The target is a DUF2470 domain-containing protein from Gemmatimonadota, or possibly one domain of it: MTTETTSALAPADVLAATRDFFLGDDRMVDAWVDTESDTHIAFCTFRGNLSVAAFPDPAGPDGTRIRVTTLREEGIVPRLLAYLALAHARPSNVGP

The starting binder is a nanobody: EVQLVESGGGLVQAGGSLRLSCAASGSTSSITARRWYRQAPGKQRELVASIKKSGSIDYVDSVKGRFTISRDNAENTLYLQMNSLKPEDTAVYYCWDRRRGDYIYLYWGQGTQVTVSS

Modelled complex:
Amino acid sequence: MTTETTSALAPADVLAATRDFFLGDDRMVDAWVDTESDTHIAFCTFRGNLSVAAFPDPAGPDGTRIRVTTLREEGIVPRLLAYLALAHARPSNVGP
Amino acid sequence: EVQLVESGGGLVQAGGSLRLSCAASGSTSSITARRWYRQAPGKQRELVASIKKSGSIDYVDSVKGRFTISRDNAENTLYLQMNSLKPEDTAVYYCWDRRRGDYIYLYWGQGTQVTVSS
Repeated sequence: MTTETTSALAPADVLAATRDFFLGDDRMVDAWVDTESDTHIAFCTFRGNLSVAAFPDPAGPDGTRIRVTTLREEGIVPRLLAYLALAHARPSNVGP
Repeated sequence: EVQLVESGGGLVQAGGSLRLSCAASGSTSSITARRWYRQAPGKQRELVASIKKSGSIDYVDSVKGRFTISRDNAENTLYLQMNSLKPEDTAVYYCWDRRRGDYIYLYWGQGTQVTVSS
């Protein structure tokens, strides 16, 4: 199963929030990182796997394109996307 | 407004040490995770170290045994002790936290430059 959507989060924010979704203290499933790069993070789960890729999409509506690919974790995808949609990146570095 | 302010960066010779600090404003009770990221020239930002509210700590393999993340809850301060520095550690280092409220808020600091000369 592959799902694409968009986000106003920068690619780094998407990947950081995804990592926290799967590995945070309030995680919904047991997962561990399989592979990771500047543009994606992939997890193994007990049942299968799930990966998230985040790309700059300056021509798109939100600036970032997200691709979620999974084997046997299709039920998690809506919950992950809801988590990312509720995430707001706030630059705390208000420069002069 | 929440501010994360990094300090402690600079120029250091290979094998040297630096201690980075990140002062966080706002209530720490809403913080659920705190991390250090770094970004080398021409690369995307990468995770360096993470500490969860529970106290669970993770590091990227390339810094294990050399870097130590810690926190001072009384001062709302996150630290990164960097020992045995290598030229490949040269990057802008960013403080990050996640806070839970009506939404999930992700805050980034401005970054502090670390330069390790050979």

Numbering is sequential along each chain, not an antibody scheme. The site includes a target helix bearing D13, A16, R19 and D20, the loop holding D25 and D26, and the stretch from Y83 to N93, against which the binder's CDR3 lies. All structures and outcomes here reflect a computer model's reading of the interface; none comes from an experiment. Each trial mutates the incumbent, the best design so far, and is judged against it.

## Trial 1

Q: Binder R100, in CDR3, forms a salt bridge with target D26. What does R100L do?

A: It is expected to reduce affinity, and the variant has no reliable pose. Leucine cannot pair with aspartate, so losing that bridge is a plausible cost in this design.

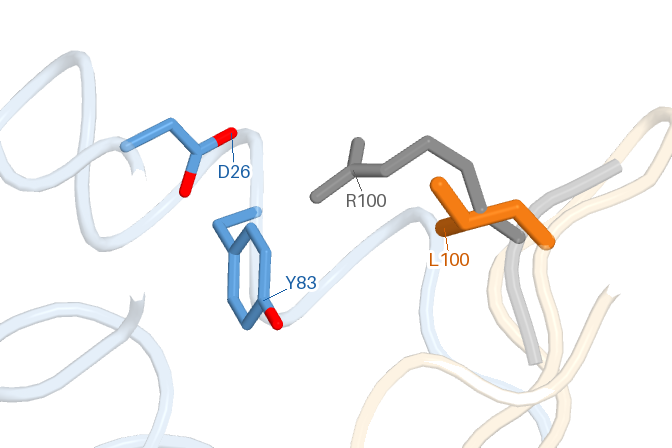
R100L is shown near target D26 and Y83, with the old side chain gray, the new one orange and target residues blue. In every panel, a dashed line is a polar contact in that particular model; the text counts only contacts that most of the models share.

## Trial 2

Q: What if R100L, removing the bridge to target D26, comes with S29D at a CDR1 serine that has no steady target contact?

A: The pair scores below the incumbent, and its placement is uncertain. R100L alone already does so, leaving the effect of S29D unknown.

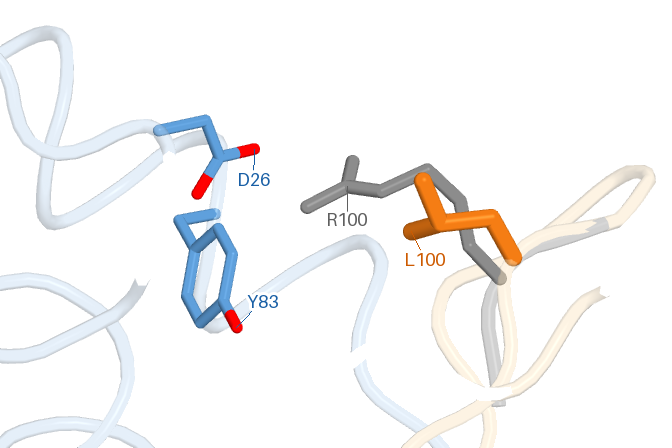
R100L appears beside target D26 and Y83.

## Trial 3

Q: In CDR2, K52 hydrogen-bonds to the backbone of target L23 and touches D25. In CDR3, I104 rests against target Y83 and L86, with backbone bonds to L86 and H88. How do K52I and I104W fare?

A: Together they are predicted to destabilize the complex, and no clear pose emerges. Isoleucine lacks lysine's side-chain hydrogen-bond donor, and tryptophan may be too bulky at 104. Either could be responsible.

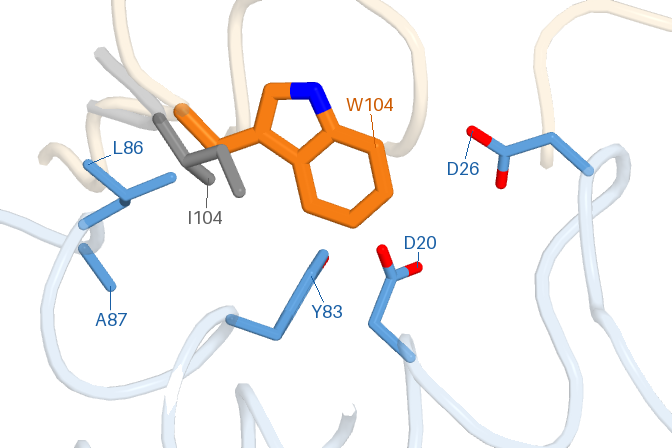
I104W is overlaid on the earlier design's pose, with target D20, Y83, L86 and A87.

## Trial 4

Q: L106, in CDR3, contacts target A87 and H88 while its backbone pairs with H88 and R90. What comes of L106I?

A: Affinity is expected to fall, and the binder cannot be placed with confidence. Isoleucine matches leucine in size but branches nearer the backbone, which suggests that shape matters here.

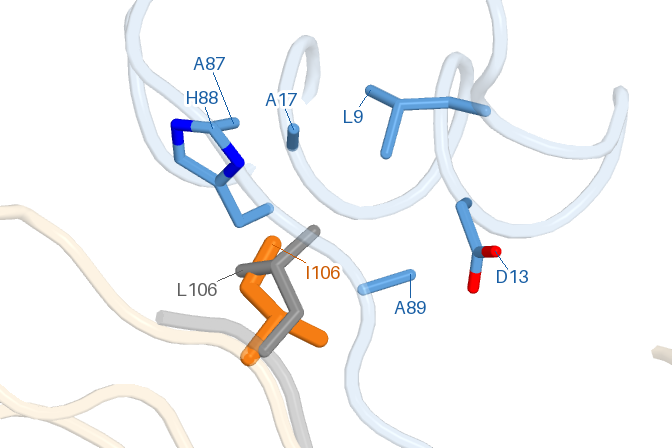
L106I is laid onto the earlier pose among target D13, A17, A87 and H88.

## Trial 5

Q: Binder I104 lies against target Y83 and L86, and its neighbor Y105 against H88. What happens with I104F and Y105M?

A: The variant scores below the incumbent, without a dependable pose. A rigid ring might crowd position 104, or methionine might cover H88 less well than tyrosine; the trial cannot separate them.

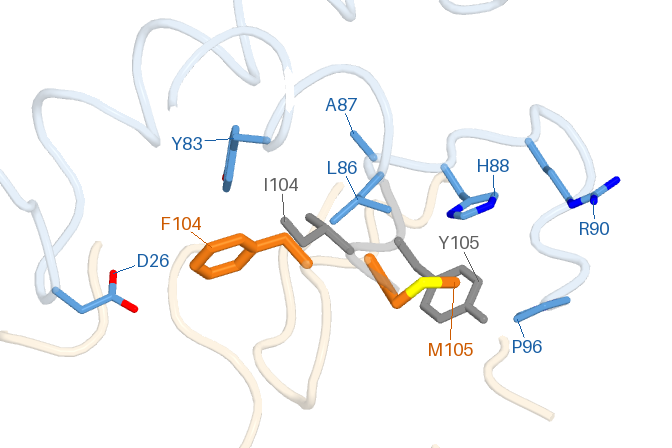
I104F and Y105M are drawn with target Y83, L86, H88 and R90.

## Trial 6

Q: R100 pairs with target D26, and L106 touches target A87 and H88. What is the effect of R100Y with L106A?

A: The prediction is a destabilized complex, with the binding geometry unresolved. Tyrosine gives up the charge and alanine most of leucine's nonpolar surface, so both may contribute.

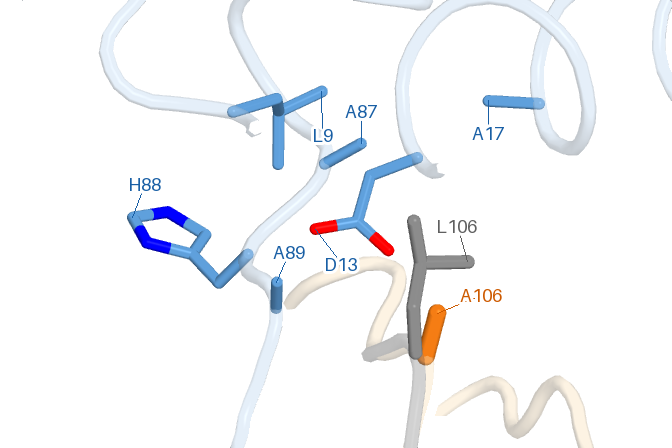
L106A is superimposed on the earlier pose near target D13, A17, A87 and H88.

## Trial 7

Q: S54, in CDR2, only grazes target D25, while Y103, in CDR3, leans on target L86 and H88. How do S54H and Y103E perform?

A: They are expected to reduce affinity, and the pose is in doubt. A charged glutamate seems a poor partner for L86, though S54H may share the blame.

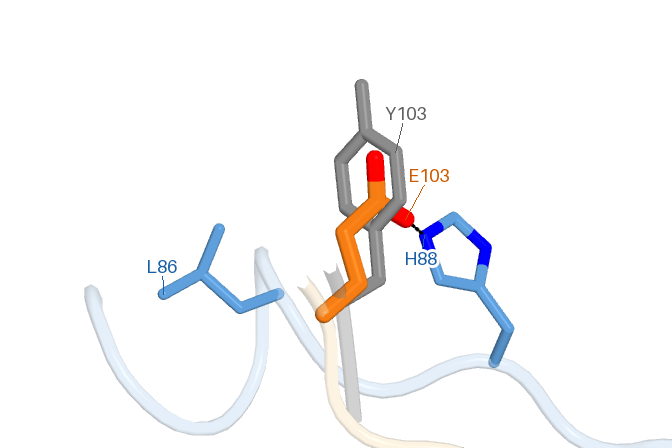
Y103E is shown with target L86 and H88.

## Trial 8

Q: Y105 and L106 both touch target H88, and L106 also meets A87. What follows from Y105H and L106T?

A: This pair scores below the incumbent and yields no trustworthy pose. Both replacements are smaller and more polar, which could weaken the packing along the paired backbones.

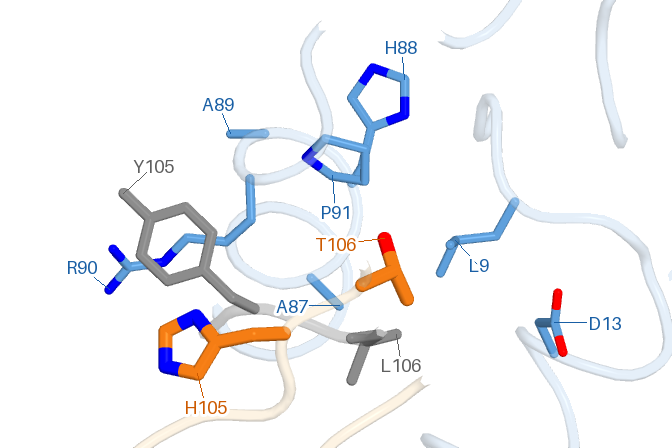
L106T and Y105H appear near target A87, H88, A89 and R90.

## Trial 9

Q: Neither S50 nor S56, both in CDR2, has a steady target contact. What do S50A and S56N do?

A: They are predicted to stabilize the complex, and the variant becomes the incumbent. A50 just brushes target R19, while N56 makes no lasting contact. Elsewhere, binder R34 gains a salt bridge to target D25, binder R35 packs against target R19, and binder L47 reaches target E36. Binder L4 loses its backbone bond to target S92, and binder K52 its packing with D25. A small shift in how the binder sits may explain the gain, but neither mutation can be credited alone.

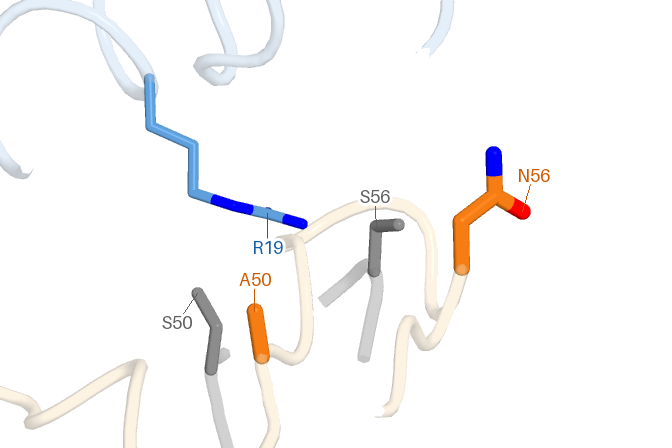
S50A and S56N are shown with target R19.

## Trial 10

Q: I104 now nestles against target Y83, L86 and A87, keeping its backbone bonds to L86 and H88. How does I104Y fare?

A: It is expected to reduce affinity sharply, and no credible pose remains. Tryptophan and phenylalanine here also belong to losing variants, so the space probably suits a compact aliphatic side chain better than a ring.

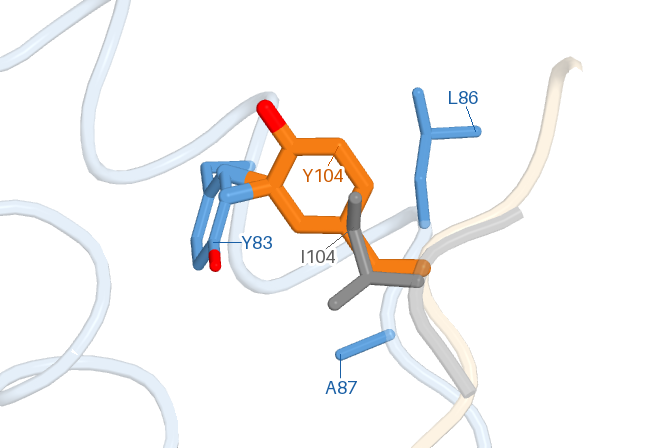
I104Y is drawn beside target Y83, L86 and A87.

## Trial 11

Q: A50 lightly touches target R19, and L106 now sits among target D13, A17 and H88. What about A50S with L106F?

A: The variant scores far below the incumbent, with an uncertain pose. Phenylalanine may overfill the space at 106, and the return to serine may undo some of the gain from trial 9. Their shares are unknown.

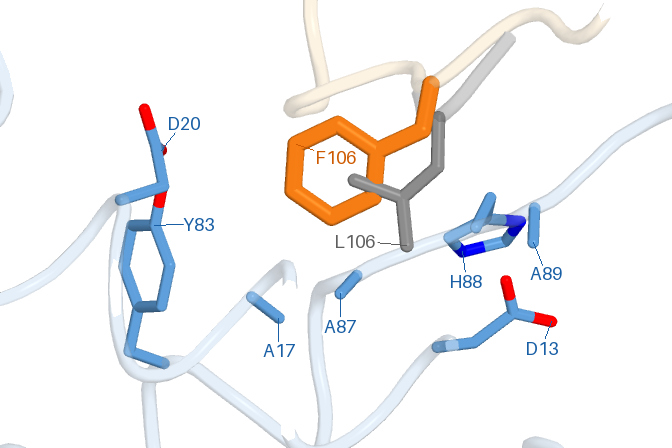
L106F is shown among target D13, A17, A87 and H88.

## Trial 12

Q: Y103 lies on target L86 and H88, and Y105 now on target R90. What results from Y103I and Y105H?

A: The complex is predicted to be strongly destabilized, and the binder's position is unclear. The broad tyrosine rings may cover these target side chains better than smaller residues do, although neither mutation is tested alone.

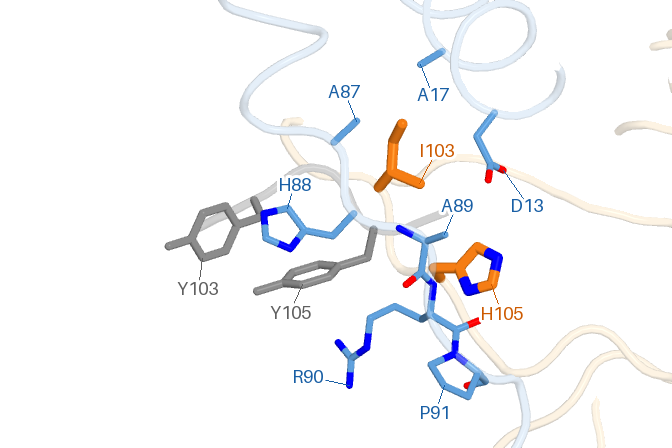
Y103I and Y105H are overlaid on the earlier pose, with target A87, H88, R90 and P91.

## Trial 13

Q: Binder A50 makes only glancing contact with target R19. What does A50I do?

A: A large loss of affinity is expected, with no well-defined pose. Serine and alanine both allow a modelled complex, so the branched isoleucine probably needs more room than this position offers.

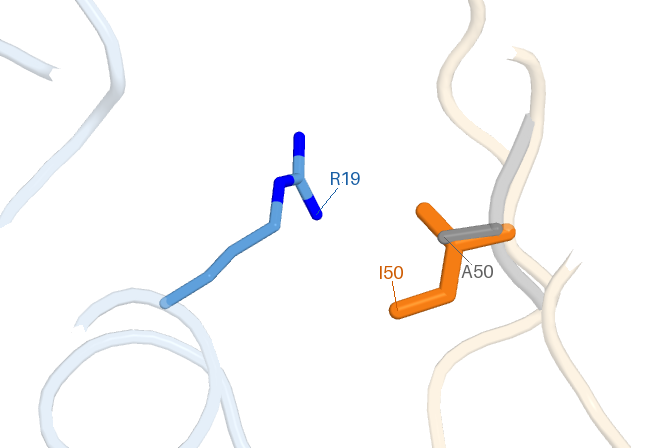
A50I is laid onto the earlier pose next to target R19.

## Trial 14

Q: L106 contacts target D13, A17 and H88. How does L106F perform by itself?

A: It scores far below the incumbent and cannot be placed reliably. This mutation could therefore account for trial 11 without A50S. The ring may push apart the backbones that pair at target H88 and R90.

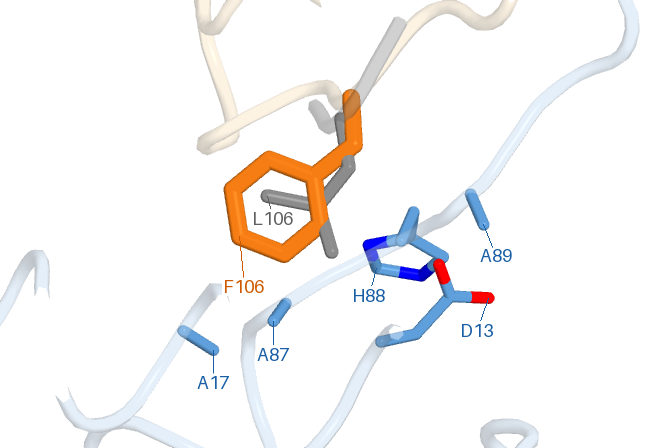
L106F appears with target D13, A17, A87 and H88.

## Trial 15

Q: With A50 and N56 in place, what does L106I do to the leucine lying among target D13, A17 and H88?

A: It is predicted to destabilize the complex greatly, again leaving the pose unsettled. Smaller, larger and differently branched replacements all appear in losing variants, which points to a close fit for leucine.

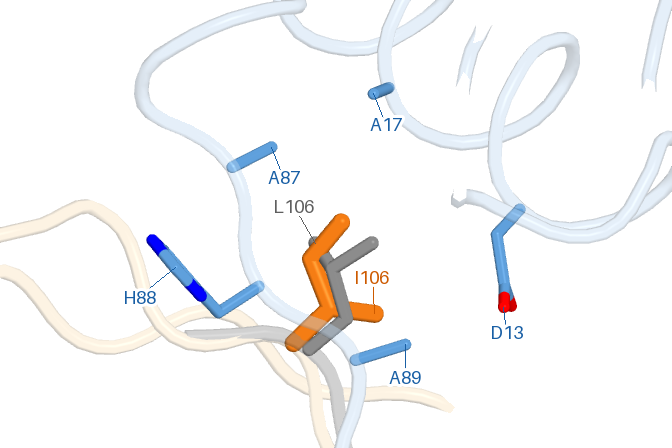
L106I is drawn with target D13, A17, A87 and H88.

## Trial 16

Q: In the incumbent, R100 hydrogen-bonds to target Y83 rather than pairing with D26. What is the effect of R100L here?

A: It is expected to enhance affinity and is carried forward. L100 only skims target D26, so new contacts do not explain the gain. The reversal from trial 1 may arise because R100 no longer has a salt bridge to lose, while binder R34 now engages the same acidic loop at D25.

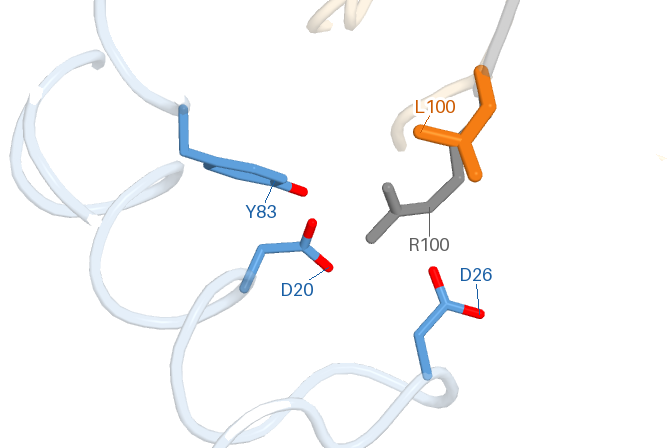
R100L is shown near target D20, D26 and Y83.

## Trial 17

Q: A33, in CDR1, and D102, in CDR3, make no steady contact with the target. What comes of A33G and D102V?

A: The pair scores above the incumbent and replaces it. Neither new residue holds a target contact, so the cause is unclear. Altered loop shape, or one less negative charge facing an acidic site, could play a part.

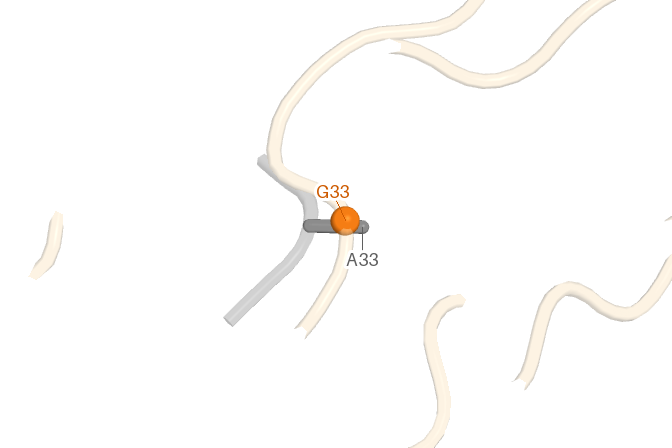
A33G is shown with no target residue close enough to draw.

## Trial 18

Q: L100 now grazes target Y83, and Y103 rests on target L86 and H88. How do L100D and Y103F fare?

A: They are expected to reduce affinity substantially, and no convincing pose is found. Aspartate may be repelled by target D20 and D26, but the loss of the Y103 hydroxyl could also matter.

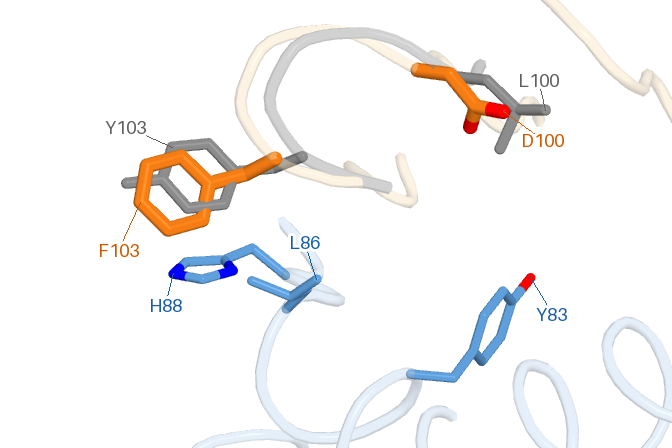
Y103F and L100D appear with target Y83, L86 and H88.

## The resulting design

The best design comes from trial 17 and carries A33G, S50A, S56N, R100L and D102V: EVQLVESGGGLVQAGGSLRLSCAASGSTSSITGRRWYRQAPGKQRELVAAIKKSGNIDYVDSVKGRFTISRDNAENTLYLQMNSLKPEDTAVYYCWDRRLGVYIYLYWGQGTQVTVSS

It scores far above the starting nanobody, though its predicted interface is only moderately certain.

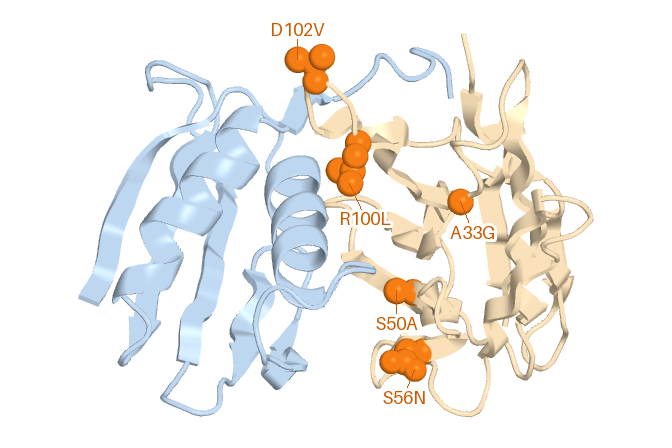
The whole final complex shows the target in pale blue, the binder in pale orange and the side chains that differ from the start as orange spheres.

## What this target wants

The predictions favor a CDR3 whose backbone pairs with target L86, H88 and R90 through binder positions 104 and 106. Isoleucine is preferred to aromatic residues at 104, and leucine to every alternative tried at 106. Tyrosines at 103 and 105 cover target L86, H88 and R90, though the evidence for keeping them comes only from paired mutations.

Complementary charges surround this core in the model. Binder R35 and R98 pair with target D20, binder R34 with target D25, binder D58 with target R19, and binder E1 with target R90. Binder W96 and W108 lie against the helix at target A16. None of these binder residues is tested by mutation.

The predictions also favor a small residue at binder position 50, and leucine at 100 once the arginine there no longer pairs with target D26. They argue against bulk at 50, rings at 104, reshaping 106 and, less certainly, acidic residues at 100 or 103. The favored mutations all leave the CDR3 core intact and put the new side chains where they touch the target lightly or not at all.